The target was Sporulation initiation factor Spo0A C-terminal domain-containing protein, from Mediterraneibacter.

Target sequence: MKELDQLMRNVHFSKRYQGYRYLRRCIMLAAEDEERLTMLVKGIYWQVAEEYHQPPCVVERNIRTMRDRAWAKGGKEALEQLTGMSYPWPPSVGELIEIFLEQVKDDESDKSK

Starting antibody Fv, numbered sequentially along each chain: VH: DVQLQESGPSLVKPSQTLSLTCSVTGDSISSGSWSWIRKFPGNRLEYMGFVIDPEEIYYNPSLKSRISITRDTSKNQYYLDLNSVTTEDTATYYCANNALDYWGQGTLVTVSA VL: DIVLTQSPATLSVTPGNSVSLSCRASQSVESVLHWYQQKSHESPRLLIKYATTLLSGIPSRFSGSGSGTDFTLSINSVETEDFGMYFCQQALELPLTFGGGTKLEIK

Co-folded model of the target and the binder:
């Protein structure tokens, strides 16, 4: 959890946004059961929505709000450094979940060695 | 255990601002998320928007230039302002939580010269 | 906006008979569709969430089915307290949208 928080904050995602805790929870659910990613990303939003007592579309919107603020504050460059990829547009929420899941899995693999 | 109650004028003149208050008991408005919905004559329901503490606000694009939703955490109230009303804005107005499982009683607002 | 079309607009039924109410979405809402009942002079009451999940305290004669674009609310053996308006509502996209309603009335 602290490692995921550091990754998210390194790309300028701020805990002041409700979307921060929603995205973190989405990533945790995907890490626990990766088949959620291969079925429907919006299916992940359902479970987060139930946990936070929100419509699923509000969960997604709040993550996008945080993403867009971070993008304006240097998050684009930080994310490009993290992944080695170029992003002409901000990644979708589903893409963000996959990106951070990959980074968390890489850290856990290194620890198990 | 959450209760919501609308209050405000029942009659508003065209071109004026419709202003309503929702009083919330049984929960803090700073910890929850809060919506306005209206029901027109003829039973059509329209979702107007929401506010989530601290700063996440959504307005239905159909109302975006006219609508404002604000809150006062010290009074545990949130508010609807709808500018430049016409007779088309005559409706029963409801406050509710974002999950739409707790609703106020509703207040009929008539827009008439 | 996702348009929800409810049919029929009015359904007349003798108590004891069973009915089905239809809601059709203009695009897939997956299963993020909820059903509400609104009786005269009352606020809407959530009956079913996510197409099929009956809320606590709602009589078991109510049930929901469907996914994607076609949804049904069923009431087995309608009782006199069931008369009123029924609305479907989607929560997959903002703005949240409601169907036009079905009025359930005594025949």
């Amino acid at each position: 959890m602290k490692e995921l928080d550091q990754l998210m904050r390194n790309v300028h995602f701020s805990k002041r946004y409700q979307g921060y805790r929603y995205l973190r929870r989405c990533i945790m659910l995907a890490a626990e059961d990766e088949e959620r990613l291969t079925m429907l990303v919006k299916g992940i939003y359902w479970q987060v929505a139930e946990e936070y007592h929100q419509p699923p579309c509000v969960v997604e919107r709040n993550i996008r709000t945080m993403r867009d603020r971070a993008w304006a504050k240097g998050g684009k460059e930080a994310l490009e450094q993290l992944t080695g990829m170029s992003y002409p547009w901000p990644p979708s929420v589903g893409e963000l979940i996959e990106i951070f899941l990959e980074q968390v899995k890489d850290d856990e693999s290194d620890k198990s060695k | 255990d959450v209760q919501l109650q609308e209050s405000g004028p029942s009659l508003v003149k065209p071109s004026q601002t419709l202003s309503l208050t929702c009083s919330v008991t049984g929960d803090s408005i700073s910890s929850g998320s809060w919506s306005w919905i209206r029901k027109f004559p003829g039973n059509r329901l329209e979702y107007m928007g929401f506010v989530i503490d601290p700063e996440e606000i959504y307005y239905n694009p159909s109302l975006k230039s006219r609508i404002s939703i604000t809150r006062d955490t010290s009074k545990n109230q949130y508010y609807l302002d709808l500018n430049s009303v016409t007779t088309e804005d005559t409706a029963t107005y409801y406050c509710a939580n974002n999950a739409l499982d707790y609703w106020g009683q509703g207040t009929l607002v008539t827009v008439s010269a | 906006d996702i348009v929800l079309t409810q049919s029929p607009a009015t359904l007349s039924v003798t108590p004891g008979n069973s009915v089905s109410l239809s809601c059709r979405a203009s695009q897939s809402v997956e299963s993020v569709l909820h059903w509400y009942q609104q009786k005269s002079h009352e606020s809407p009451r959530l009956l079913i969430k996510y197409a099929t999940t009956l809320l606590s305290g709602i009589p078991s004669r109510f049930s929901g089915s469907g996914s994607g674009t076609d949804f049904t609310l069923s009431i087995n053996s309608v009782e006199t307290e069931d008369f009123g308006m029924y609305f479907c509502q989607q929560a997959l996209e903002l703005p949240l949208t409601f169907g036009g309603g079905t009025k359930l009335e005594i025949k």

All structures and binding effects here are model predictions, and experiments might show otherwise.

## Mutant 1

With aspartate in place of both heavy Glu56 and light Tyr50, predicted affinity fell. The tyrosine had packed against the target's Trp46, Glu50 and Pro56 and hydrogen-bonded to Glu50. Aspartate still engaged Trp46 but put a negative charge beside Glu50. That repulsion and the lost packing probably outweighed heavy Asp56's new salt bridge to target Arg61. The starting design was kept.

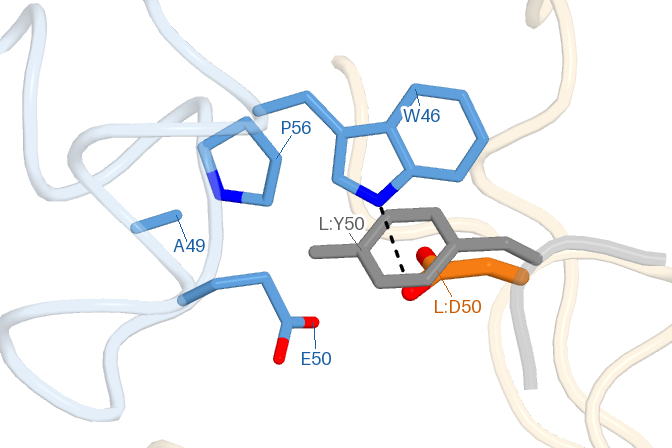
Aspartate in place of light Tyr50 near target Trp46, Glu50 and Pro56, with the old side chain gray, the new one orange and target residues blue. In every panel, a dashed line is a polar contact in that particular model; a bond that most other predictions lack is treated as absent in the text.

## Mutant 2

Asparagine in place of heavy Tyr58, with aspartate in place of light Tyr50, was expected to give a much weaker binder. No reliable complex emerged. Heavy Tyr58 had lain against target Arg61, so the mutant plausibly suffered from losing an aromatic surface on each chain.

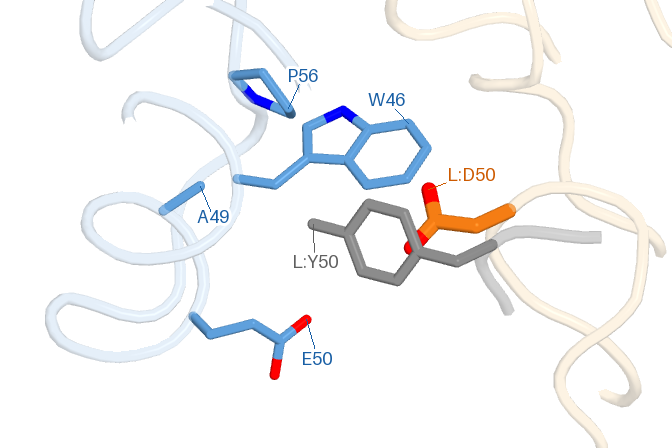
Aspartate in place of light Tyr50, with target Trp46, Ala49, Glu50 and Pro56.

## Mutant 3

The light chain took methionine in place of Glu30, valine in place of Ala91 and tryptophan in place of Leu94. Predicted affinity fell sharply, and the binding mode became uncertain. Glu30 had touched target Lys42, Ala91 had made a backbone hydrogen bond with target Cys57, and Leu94 had rested on target Cys57, Val58 and Arg61. Extra bulk may have crowded the Cys57 region.

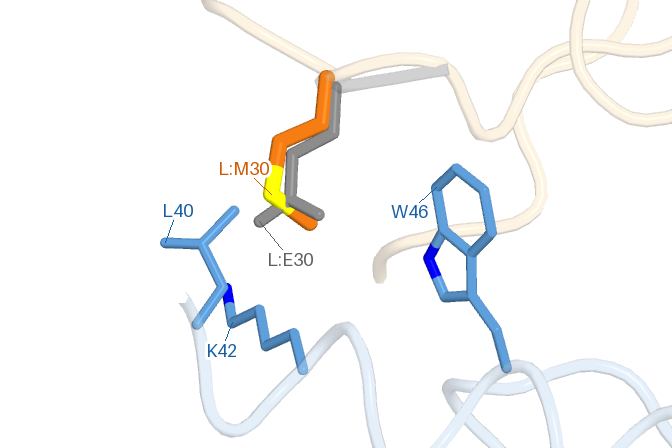
Methionine in place of light Glu30 near target Lys42 and Trp46, with the mutant laid onto the earlier design's pose.

## Mutant 4

Glycine in place of heavy Asn98 and tryptophan in place of light Tyr50 brought a large fall in predicted affinity. The model could not place this mutant with confidence. Glycine lacks the amide that had hydrogen-bonded to target Gln54, and tryptophan lacks the hydroxyl suited to target Glu50. Either loss could have been responsible.

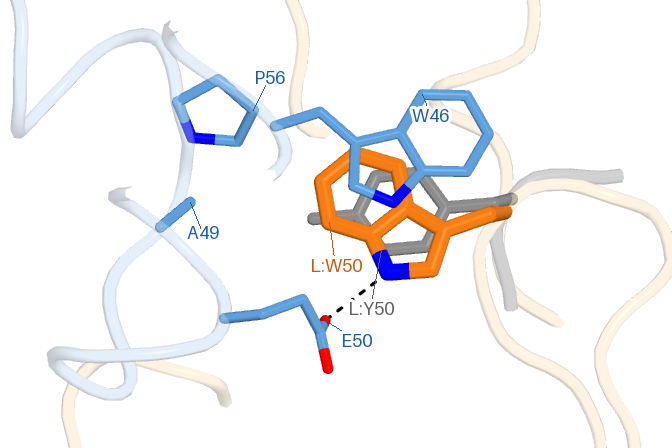
Tryptophan in place of light Tyr50, with target Trp46, Glu50 and Pro56.

## Mutant 5

This mutant had valine in place of heavy Phe50, tyrosine in place of heavy Glu56 and phenylalanine in place of light Leu96. It was expected to be a far weaker binder. The original residues had packed on the target's Val58, Asn62 and Pro55, respectively. Shrinking one side chain while enlarging the others may have spoiled the fit, but there was no dependable structure to check.

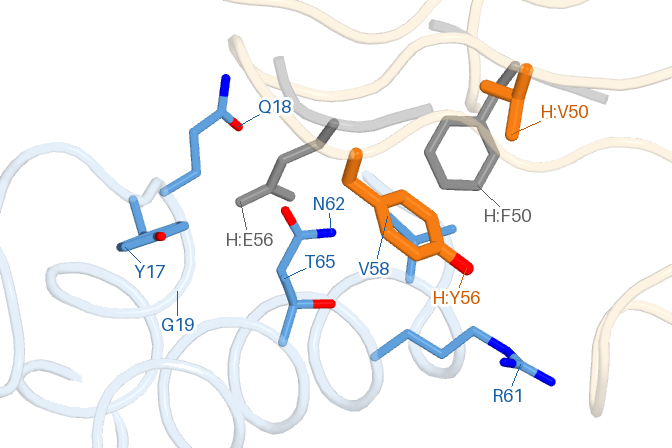
Tyrosine in place of heavy Glu56 and valine in place of heavy Phe50, near target Gln18, Val58, Arg61 and Asn62.

## Mutant 6

Given lysine in place of heavy Tyr58 and isoleucine in place of heavy Asn97, the antibody fell steeply in predicted affinity. Its docking was unresolved. Lysine would bring a positive charge toward target Arg61, and isoleucine cannot reproduce asparagine's side-chain hydrogen bond to target His53.

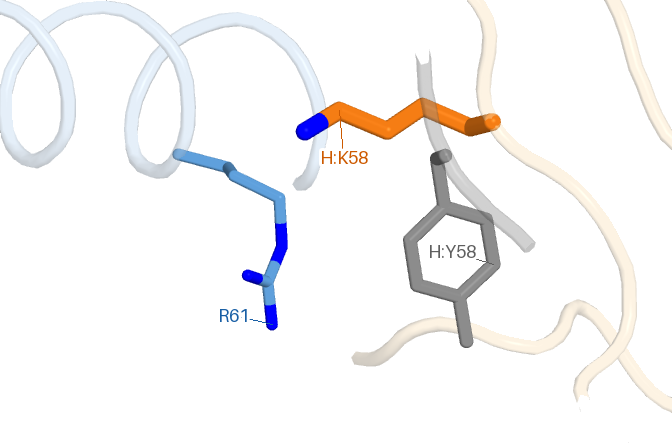
Lysine in place of heavy Tyr58, with target Arg61.

## Mutant 7

Leucine in place of light Ser31 and phenylalanine in place of light Leu94 made for a weaker predicted binder. Both kept their target partners: Trp46 for position 31, and Cys57, Val58 and Arg61 for position 94. Light Leu96, however, lost its packing on target Pro55. The larger ring at 94 may have disturbed CDR-L3, although the contacts explained little.

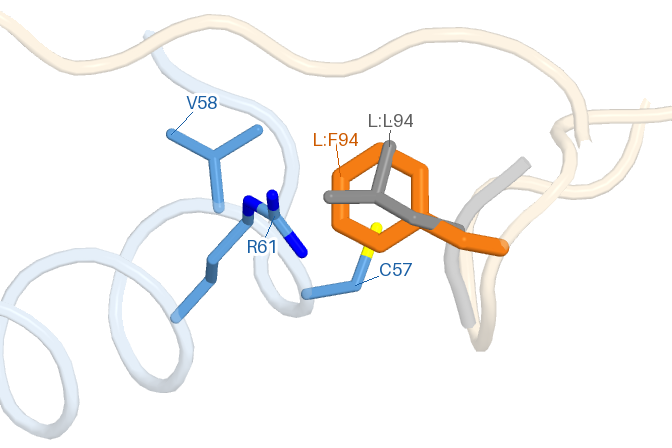
Phenylalanine in place of light Leu94, with target Cys57, Val58 and Arg61.

## Mutant 8

Predicted affinity, with methionine in place of heavy Tyr58, tyrosine in place of heavy Asn98 and proline in place of light Leu92, fell a long way. No convincing pose was found. The changes removed the ring beside target Arg61 and the amide bonded to target Gln54. Proline might also have distorted the backbone next to light Ala91, the partner of target Cys57.

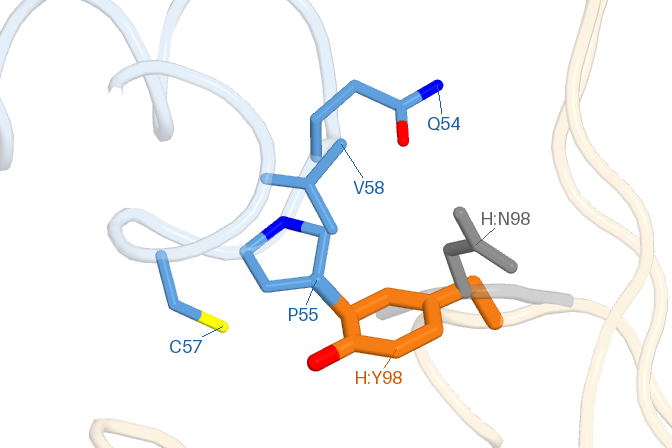
Tyrosine in place of heavy Asn98, with target Gln54, Pro55, Cys57 and Val58.

## Mutant 9

Tryptophan in place of heavy Pro54, glutamate in place of heavy Tyr58 and leucine in place of light Val32 were expected to weaken binding greatly. The complex could not be modelled reliably. Pro54 had only grazed target Arg16, while Val32 had sat against target Trp46 and Pro56, where room may be limited. Any attraction between the new glutamate and target Arg61 was apparently insufficient.

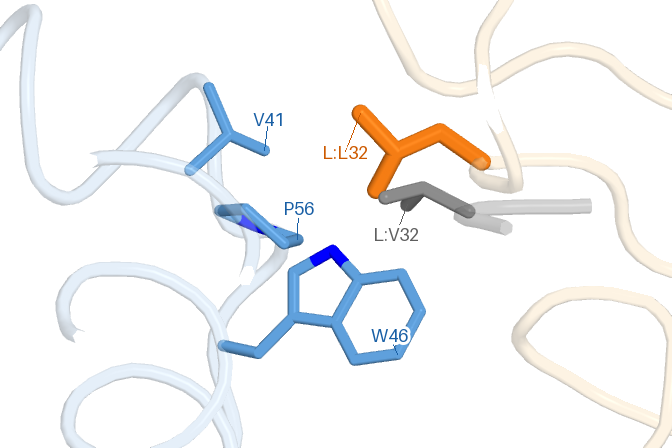
Leucine in place of light Val32, with target Val41, Trp46 and Pro56.

## Mutant 10

The heavy chain received lysine in place of Ile52 and phenylalanine in place of Glu56. A much weaker binder was predicted, with no well-defined pose. The old residues had packed on target Gln18 and Asn62, respectively. Adding a positive charge and removing a negative one probably suited CDR-H2 poorly, since it faced the target's Arg16 and Arg61.

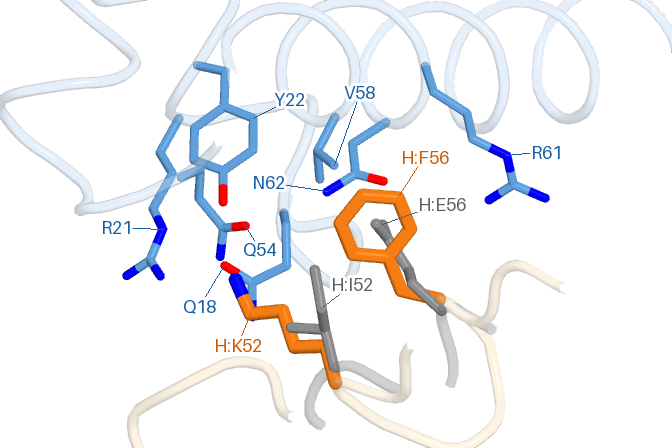
Phenylalanine in place of heavy Glu56 and lysine in place of heavy Ile52 near target Gln18, Arg61 and Asn62, with the mutant laid onto the earlier design's pose.

## Mutant 11

Glutamate in place of heavy Asp101 and leucine in place of light Ser31 left predicted affinity about level. The longer acid kept the hydrogen bond to target His53 and added packing, while leucine touched target Trp46 as serine had. This tolerance suggested that phenylalanine at light 94 had been the costly change in mutant 7.

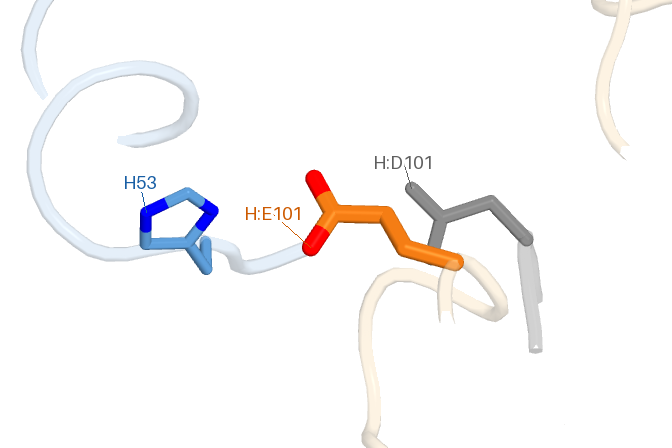
Glutamate in place of heavy Asp101, with target His53.

## Mutant 12

With aspartate in place of heavy Glu56, phenylalanine in place of heavy Tyr58 and serine in place of light Ala91, predicted affinity hardly moved. Asp56 formed a salt bridge with target Arg61, which Phe58 only brushed. Ser91 kept the backbone bond to target Cys57 and added packing on target Pro55, but heavy Asp101 lost its bond to target His53. Gains and losses seemed to cancel, and the starting design remained the best design so far.

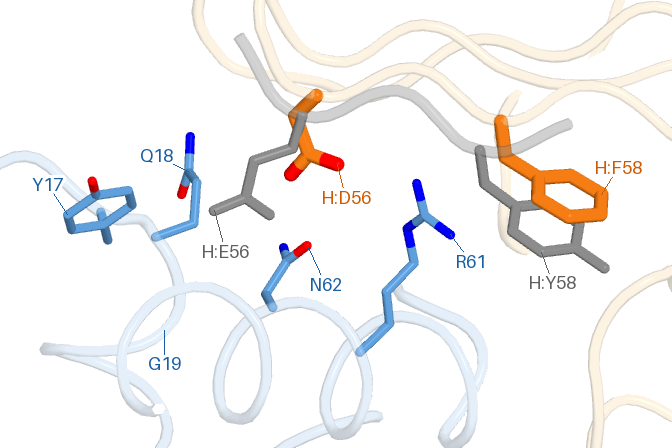
Aspartate in place of heavy Glu56 and phenylalanine in place of heavy Tyr58, near target Gln18, Arg61 and Asn62.

## Mutant 13

Phenylalanine in place of both light Ser31 and light Leu92 raised predicted affinity. Phe31 covered target Lys42 as well as Trp46, although light Val32 lost contact with Trp46. Leu92 had scarcely reached target Lys42 and Cys57, whereas Phe92 packed on target Val41. The rings probably buried more nonpolar surface along this helix, though their separate contributions were unknown. This became the best design so far.

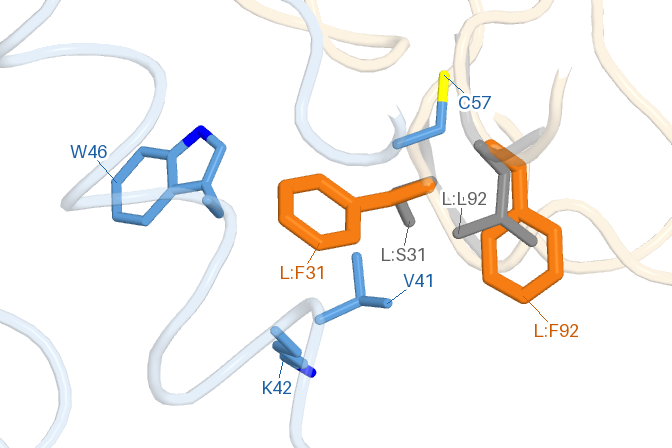
Phenylalanine in place of light Ser31 and light Leu92, with target Val41, Lys42, Trp46 and Cys57.

## Mutant 14

Tyrosine in place of heavy Gly32, glycine in place of heavy Ser33 and methionine in place of heavy Ile52 were added to mutant 13. The result was expected to be a stronger binder. Isoleucine had packed only on target Gln18, but flexible methionine also reached target Tyr22, Gln54 and Asn62. Tyr32 met target His53, where glycine had made no steady contact, and heavy Asn98 gained packing on target Pro55.

The broader packing apparently outweighed the loss of Ser33's hydrogen bond to target Gln54 and of light Leu94's contact with target Arg61. All three changes were carried forward.

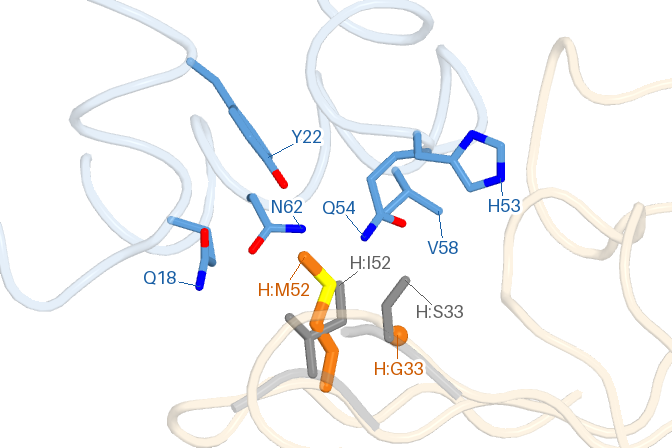
Methionine in place of heavy Ile52 and glycine in place of heavy Ser33, near target Gln18, Tyr22, Gln54 and Asn62.

## Mutant 15

When mutant 14 took glycine in place of heavy Asp53 and methionine in place of light Leu96, predicted affinity rose. Met96 extended leucine's packing on target Pro55 to Cys57. Asp53 had by then been only skimming target Gln18, and glycine made no steady contact.

Heavy Glu56 gave up its salt bridge to target Arg61, instead packing on target Tyr17 and Gln18 and hydrogen-bonding to the Gln18 backbone. Heavy Met52 lost contact with target Gln54. Glycine may have let CDR-H2 settle differently, but neither change was tested alone. This mutant became the best design so far.

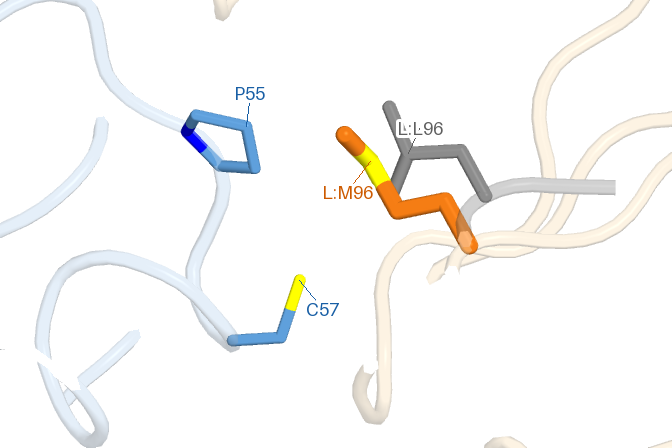
Methionine in place of light Leu96, with target Pro55 and Cys57.

## Mutant 16

Serine in place of heavy Tyr32 and glutamine in place of heavy Glu55 gave a binder predicted to be about as strong as mutant 15. Both residues at 32 made only marginal contact with target Gln54. Glutamine kept the packing on target Tyr17 but lost the hydrogen bond to it and the salt bridges to target Arg16 and Arg69. Those bridges may have been worth little, or heavy Met52's regained contact with target Gln54 compensated. The changes were not kept.

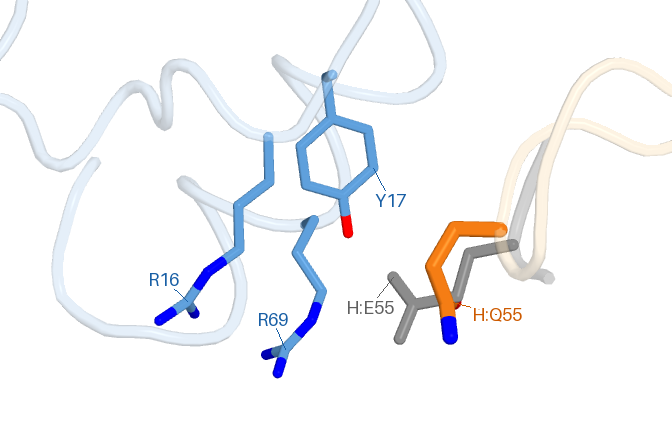
Glutamine in place of heavy Glu55, with target Arg16, Tyr17 and Arg69.

## Mutant 17

Aspartate in place of heavy Glu55 and glutamine in place of light Glu93 made no clear difference to predicted affinity. The shorter acid held the salt bridges to target Arg16 and Arg69 but no longer engaged Tyr17. Light 93 stayed on the fringe of target Cys57. Both positions appeared tolerant, and neither change was kept.

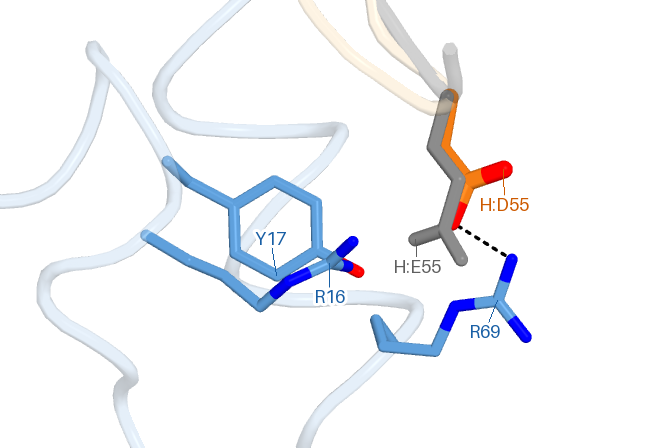
Aspartate in place of heavy Glu55, with target Arg16, Tyr17 and Arg69.

## Final design

Mutant 15 was the best overall, with a confidently modelled interface, and was expected to be a far stronger binder than the starting design. It carried heavy Tyr32, Gly33, Met52 and Gly53, and light Phe31, Phe92 and Met96.

Final sequence: VH: DVQLQESGPSLVKPSQTLSLTCSVTGDSISSYGWSWIRKFPGNRLEYMGFVMGPEEIYYNPSLKSRISITRDTSKNQYYLDLNSVTTEDTATYYCANNALDYWGQGTLVTVSA VL: DIVLTQSPATLSVTPGNSVSLSCRASQSVEFVLHWYQQKSHESPRLLIKYATTLLSGIPSRFSGSGSGTDFTLSINSVETEDFGMYFCQQAFELPMTFGGGTKLEIK

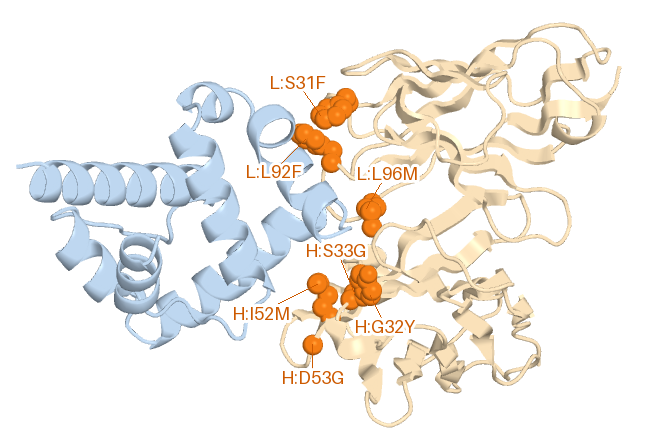
The whole final complex, with the target pale blue, the binder pale orange and side chains that differ from the start as orange spheres.

On the light chain, the predictions favored aromatic rings at 31 and 92 against the target's Val41, Lys42 and Trp46. They also favored keeping Tyr50 against target Trp46, Glu50 and Pro56, with light Lys49 pairing with that glutamate. Around target Pro55 and Cys57, they favored a small residue at light 91 making the backbone bond, leucine at 94 and methionine at 96.

On the heavy chain, the favored pattern was methionine at 52 against target Gln18, glycines at 33 and 53, an acid at 56 and an aromatic ring at 58 near target Arg61. Asn98 and an acid at 101 supplied hydrogen bonds to target Gln54 and His53. Heavy 32 and 55 and light 93 were more forgiving.

The predictions disfavored mutants with an acid at light 50, an aromatic at light 94 or heavy 56, lysine in CDR-H2, or a replacement for heavy Asn98. Since changes always came in groups, these preferences for individual positions remained inferences.